# Tuning a minibinder against a DUF3151 protein

The target is a DUF3151 domain-containing protein, and the sequence here may be just one domain of it. Its binding site spans several helices and nearby loops, mixing hydrophobic patches with many acidic side chains.

Target sequence: MNSLTPGADLMAGPPPIHLPEDPAAAELVEGADVMEVVRRHPESPIAWATLGLLLADQTEDLDDLVTVYAYARVGYHRSLDQLRRNGWKGHGPVPWEHEPNRGFLQSLGLLALAARQIGETAEWERCAQFLRDSSRTAYDELLGDPDGDPDGDPDGDLDG

The 64-residue starting minibinder: EEEEEEEIEGLSKTERELVEMLKDDDVSVSEVIKKYISVENDTSLLLFLFRLAIRKFRRKIRRR

Every structure and outcome here is a computational prediction, with no laboratory measurement behind it.

At the start, the binder's second helix meets target V29, L54 and D57. Its third helix supplies most of the interface, laying hydrophobic side chains against target I46, L53 and L113 and pointing basic ones at target D57 and E141. Each mutant is built from the baseline, the best binder so far, and compared with it.

## L47Y and R51S

What happens when the third helix takes L47Y and R51S? The mutant ranks better than the start and becomes the baseline.

Binder L47 lies against target E99 and R102. The larger tyrosine keeps those neighbors and reaches target A25 and I46, while its backbone hydrogen bonds to target Q106. Binder S51 still touches target W96 but gives up arginine's salt bridge to target E141. The ring's wider reach may explain the gain, although neither mutation is tested alone.

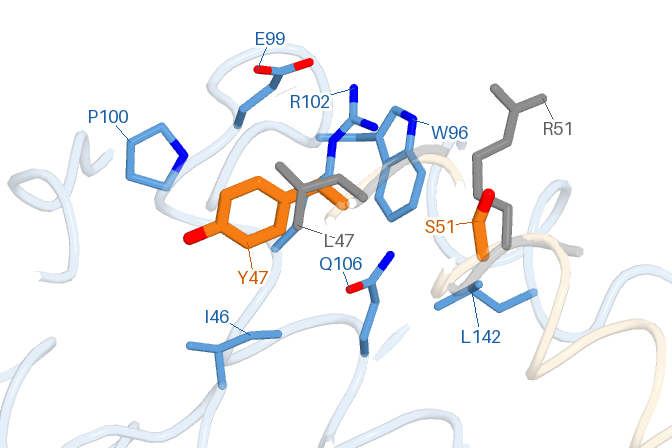
L47Y and R51S near target I46, W96, E99 and R102, with old side chains in gray, new ones in orange and target residues in blue. In every panel, a dashed line is a polar contact in that particular model; the text goes by what most predictions agree on, which may be fewer bonds.

## E6R

Does reversing a loop charge with E6R matter? The ranking hardly moves, and the baseline stays. Neither glutamate nor arginine makes lasting contact with the target from here.

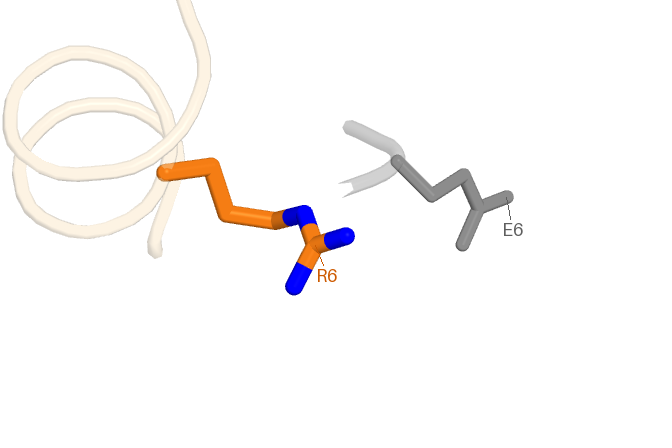
E6R, with the old binder overlaid on the new pose and no target residue near enough to draw.

## A53M and I61L

How do A53M and I61L fare in the third helix? They score below the baseline and are dropped.

Binder A53 only grazes target L53, whereas methionine presses against target L53 and L54. Leucine at 61 keeps isoleucine's partners, target L113 and Q117. Elsewhere, binder V29 loses its backbone hydrogen bond to target D57. The bulkier methionine may nudge the second helix out of place, though I61L could also contribute.

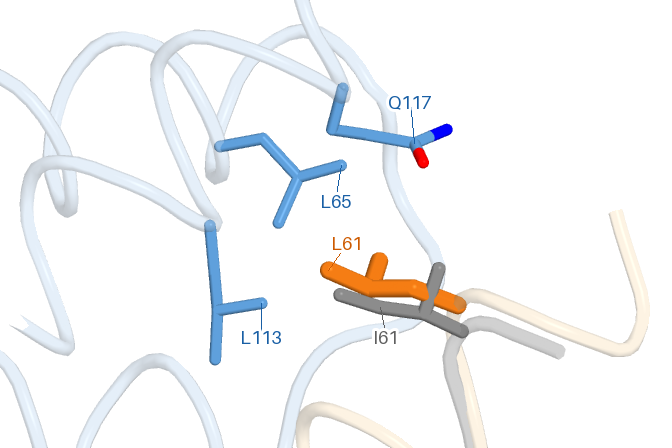
I61L beside target L65, L113 and Q117.

## I37V, N41G, S44E and F50V

What comes of combining I37V, N41G, S44E and F50V? The mutant ranks about level with the baseline, so none is carried forward.

In the second helix and following loop, binder V37 still meets target V29 and position 41 remains marginal. In the third helix, binder E44 loses serine's hydrogen bond to target E99, while V50 trades target T50 for Q106. Gains and losses could be cancelling within this group.

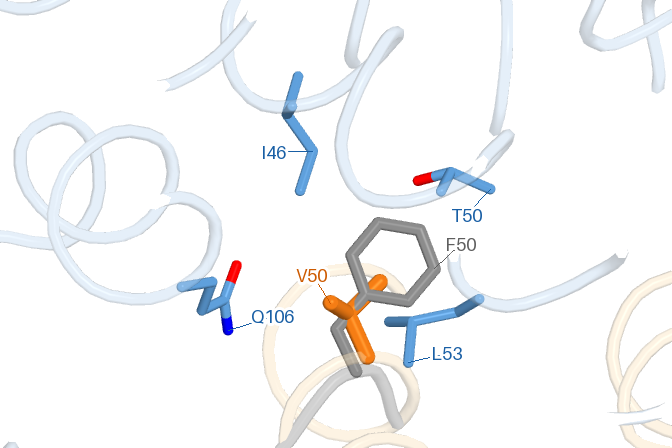
F50V among target I46, T50, L53 and Q106.

## L46I and R58K

Do the conservative third-helix swaps L46I and R58K register? They score about the same, leaving the baseline in place.

Isoleucine at 46 keeps target A25 and L28 but lets go of target V29. Lysine at 58, like arginine, donates hydrogen bonds to the target backbone at L142 and G144. Similar chemistry appears to do a similar job.

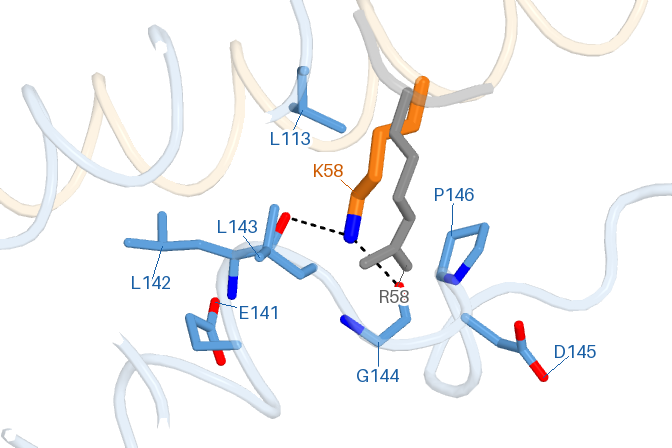
R58K beside target L113, L142 and G144.

## K60R and R62K

What about exchanging basic residues near the binder's tail, with K60R and R62K? The ranking is essentially unchanged, and neither is kept.

Binder K60 hydrogen bonds to the backbone of target D57. Arginine adds bonds to target A56 and T59 and a salt bridge to target E60. Either residue at 62 pairs with target D145. The extra polar contacts bring no clear benefit, perhaps because water competes for them.

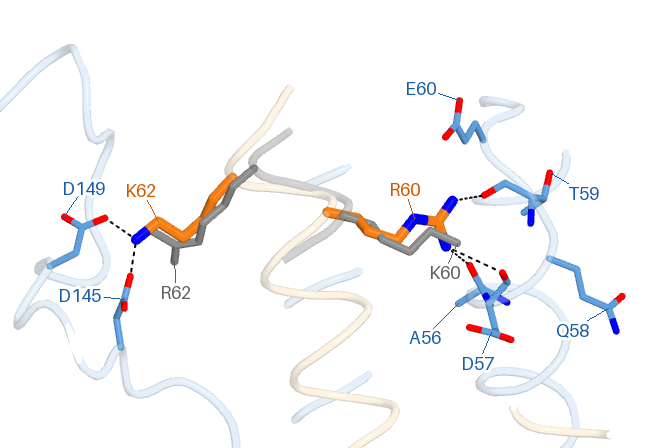
K60R and R62K near target A56, D57, T59, E60 and D145.

## S28Q, N41T, Y47W and R62K

Where do S28Q, N41T, Y47W and R62K leave the design? It ranks worse, and the baseline stands.

In the binder's loops, Q28 stays marginal while T41 settles against target V29. Tryptophan at 47 keeps most of tyrosine's contacts but exchanges target A25 for G103. Binder S38 also loses its hydrogen bond to the backbone of target V29. The larger ring may fit less well, but its effect cannot be separated from the other mutations.

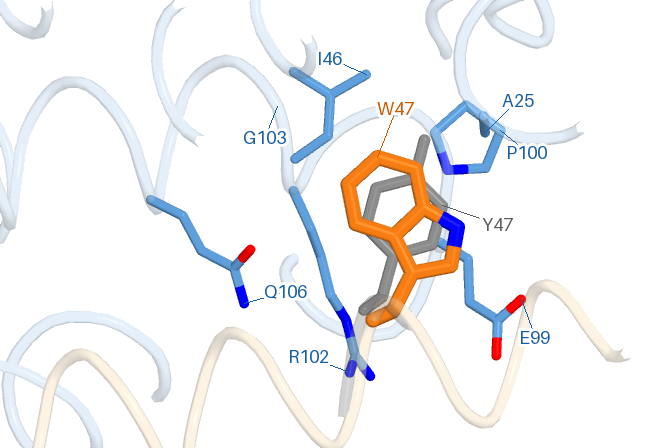
Y47W among target A25, I46, E99, R102 and G103.

## L46M and S51Q

How does the third helix respond to L46M and S51Q? The result is a near tie, and the pair is set aside.

Methionine covers the same hydrophobic patch as leucine: target A25, L28 and V29. Glutamine at 51 keeps target W96 and is long enough to hydrogen bond with target E141, to no evident advantage.

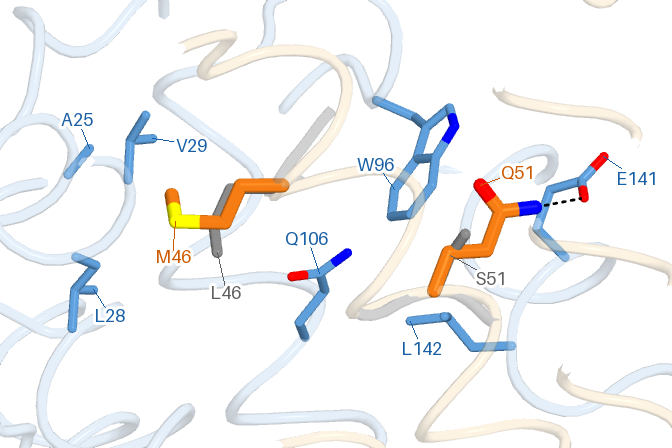
L46M and S51Q with target A25, L28, V29, W96 and E141.

## S44K

What does a positive charge from S44K do? This mutant scores alongside the baseline and is not adopted.

Serine's hydrogen bond to target E99 gives way to simple contact with lysine. The opposite charges form no salt bridge, and the original bond appears dispensable.

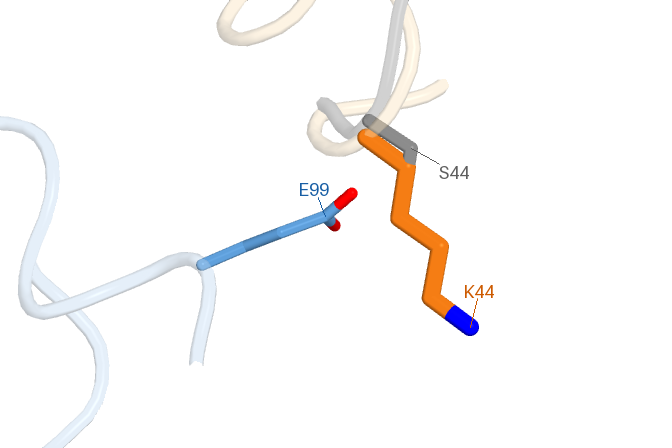
S44K next to target E99.

## S38E and S51R

Does pairing S38E with the reversion S51R shift the ranking? Not appreciably, so both serines stay.

In the second helix, binder E38 touches target G31 instead of hydrogen bonding to target V29. Binder R51 recovers the salt bridge to target E141. Serine, glutamine and arginine all seem acceptable at 51, which hints that the earlier gain owes more to L47Y.

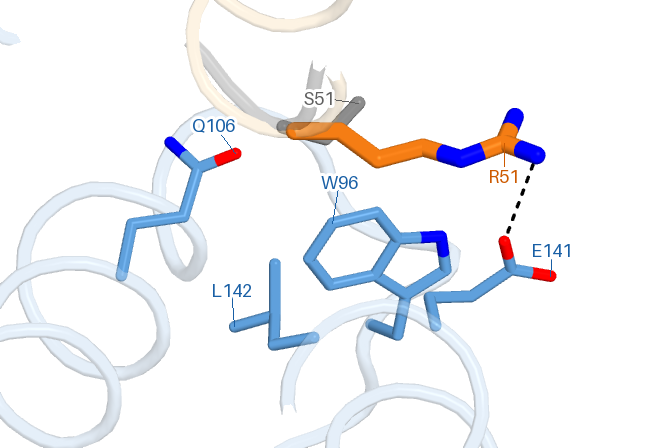
S51R near target W96, Q106, E141 and L142.

## R58E

What if R58E flips a charge on the third helix? The mutant ranks about the same, and the baseline keeps arginine.

Glutamate still rests on target L113 but loses contact with target L143 and the hydrogen bonds to target L142 and G144. Binder R55 picks up target L142. The contacts do not explain why an acid is tolerated beside so acidic a surface.

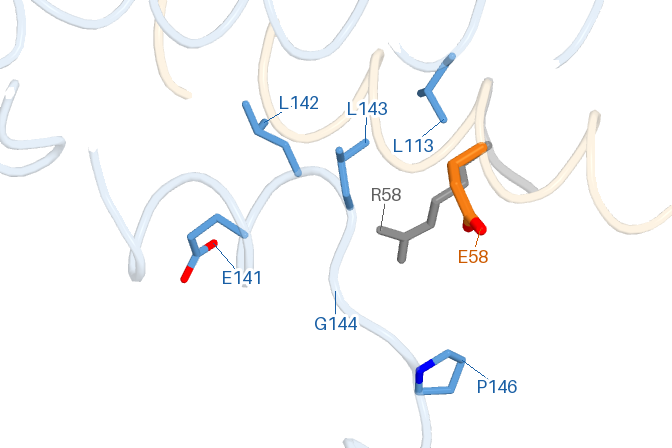
R58E beside target L113, L142, L143 and G144.

## R55N

And R55N, one helical turn away? It scores roughly even with the baseline, which is retained.

The short, neutral asparagine only brushes target E141, where arginine forms a salt bridge. Either that bridge contributes little, or new contacts, such as binder F50 with target Q106, compensate.

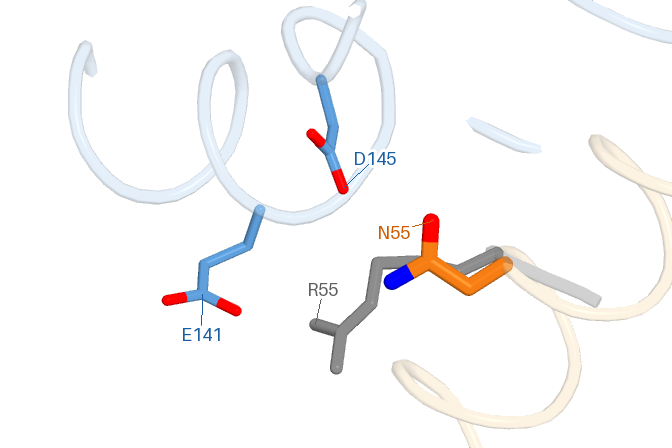
R55N near target E141 and D145.

## E6R, S38Q, K56R and F57Q

How do E6R, S38Q, K56R and F57Q perform together? The mutant scores above the baseline and replaces it, carrying all four forward.

In the third helix, binder F57 lies against target A56, L65, L110 and L113. Glutamine keeps only target A56 but hydrogen bonds to its backbone, which a phenyl ring cannot do. Binder R56 preserves the salt bridge to target D57, and Q38 meets target G31 in place of serine's bond to target V29. Binder I61 also gains target R116.

Binder R6 still has no steady partner and, being neutral alone, is probably a passenger. The credit cannot be divided among the others.

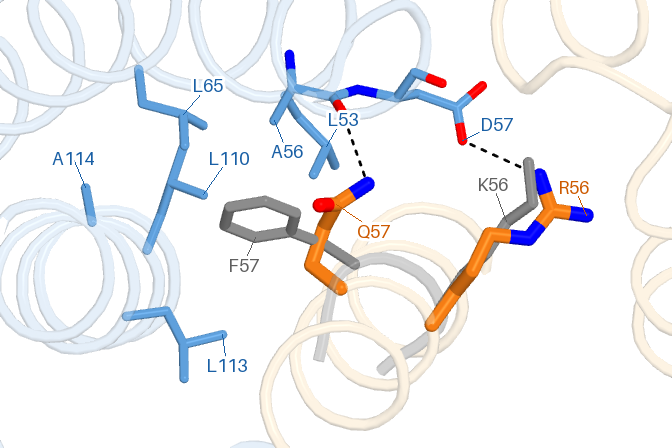
F57Q and K56R with target A56, D57, L65, L110 and L113.

## F50V

What does F50V do by itself? It ranks better and joins the baseline.

Valine retains phenylalanine's contacts with target I46 and L53 and swaps target T50 for Q106. Binder Y47 also regains target E99, a contact lost in the previous step. A compact hydrophobic side chain may let the helix sit more comfortably. The earlier tie involving F50V suggests that its companions masked the benefit, or that it depends on the newer baseline.

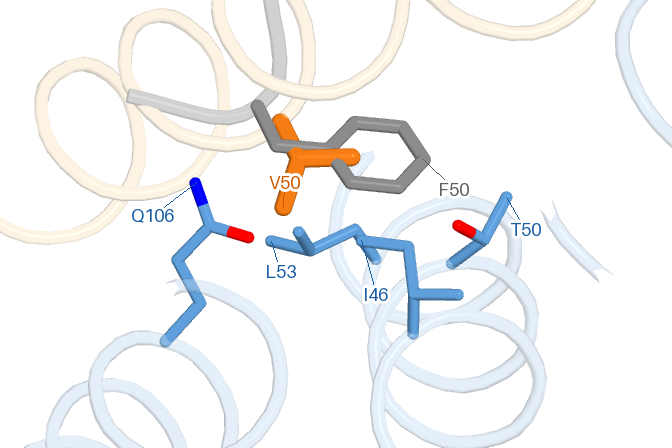
F50V against target I46, T50, L53 and Q106.

## I8L and N41G

Do the loop mutations I8L and N41G make a difference? The ranking holds steady, and neither is retained.

Binder position 8 has no regular target partner either way, and glycine at 41 merely skims target V29, much as asparagine does. A new hydrogen bond from binder Q38 to the backbone of target A32 brings no visible reward.

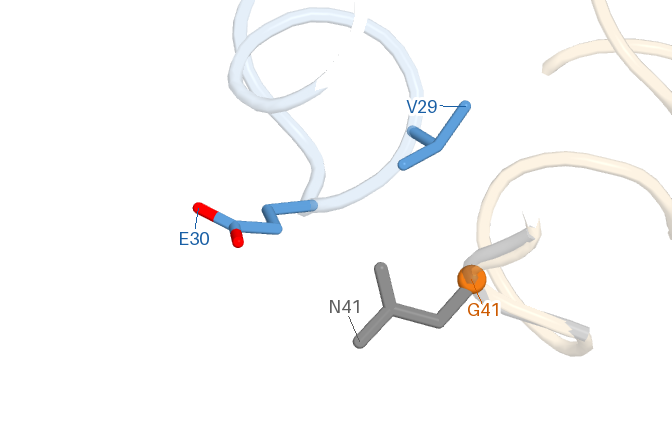
N41G near target V29 and E30.

## E1D

Is the design sensitive to E1D at its N-terminus? The mutant scores on a par with the baseline, which stays. Aspartate preserves the charge, and neither side chain engages the target consistently.

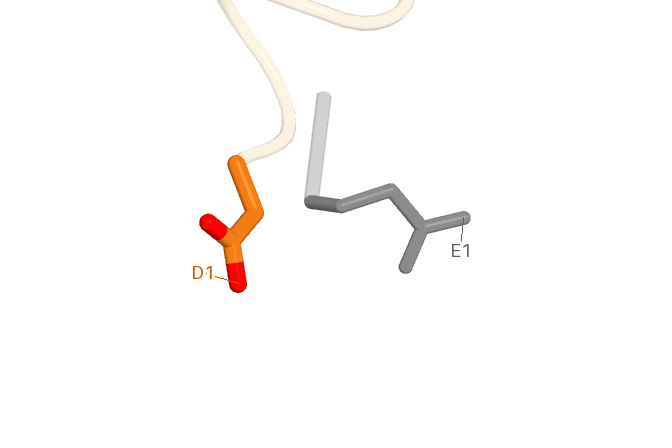
E1D, with the old binder superimposed on the new pose and no target residue close enough to show.

## S44N and V50P

What follows from putting S44N and V50P in the third helix? The mutant ranks far worse and is discarded.

Asparagine at 44 touches target E99 without serine's hydrogen bond, a loss tolerated in earlier mutants. Proline at 50 keeps target L53 and Q106 but loses target I46. Binder S51 also loses a hydrogen bond to target Q106, and binder I37 parts from target V29. Proline is the likelier cause, since it lacks the backbone NH that a helix needs and can introduce a kink.

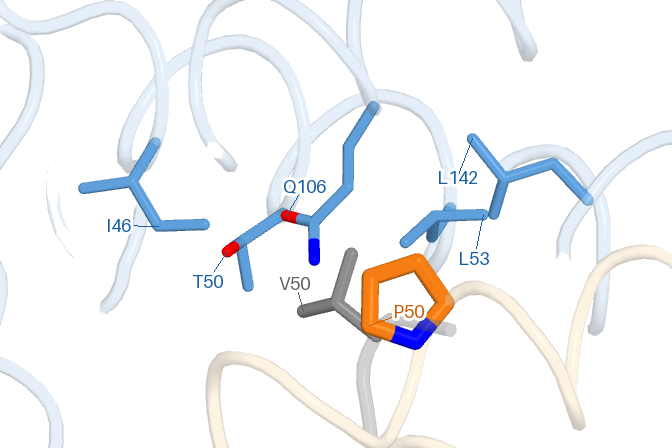
V50P among target I46, T50, L53, Q106 and L142.

## What this target wants from a binder

The best design carries E6R, S38Q, L47Y, F50V, R51S, K56R and F57Q. It ranks far better than the start, and its interface is predicted with confidence.

Final sequence: EEEEEREIEGLSKTERELVEMLKDDDVSVSEVIKKYIQVENDTSLLYFLVSLAIRRQRRKIRRR

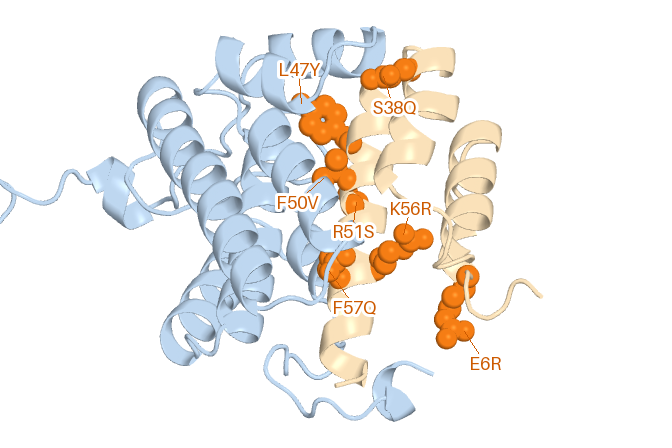
The final complex, with the target in pale blue, the binder in pale orange and side chains that differ from the start as orange spheres.

The predictions favor an unbroken third helix with a well-fitted hydrophobic face. Binder L46 covers target A25, L28 and V29, while Y47 spans target A25, I46, E99 and R102. Binder V50, A53 and I54 gather around target L53, and I61 rests on target L113. Tyrosine at 47 and small side chains at 50 and 53 come out best, although only valine at 50 shows its benefit in isolation. The second helix adds support, with binder V29 on target L54 and binder I37 on target V29.

Around that face, the favored design uses glutamines at 38 and 57 to hydrogen bond with the target backbone, and arginine at 56 to pair with target D57. Binder positions 44, 51, 55, 58 and 60 tolerate substitution, and extra salt bridges bring no clear gain in predicted binding despite the target's acidity.

Above all, the predictions argue against proline within the third helix. They also caution against tryptophan at 47 and methionine at 53, though each of these three warnings comes from a mutant with other changes.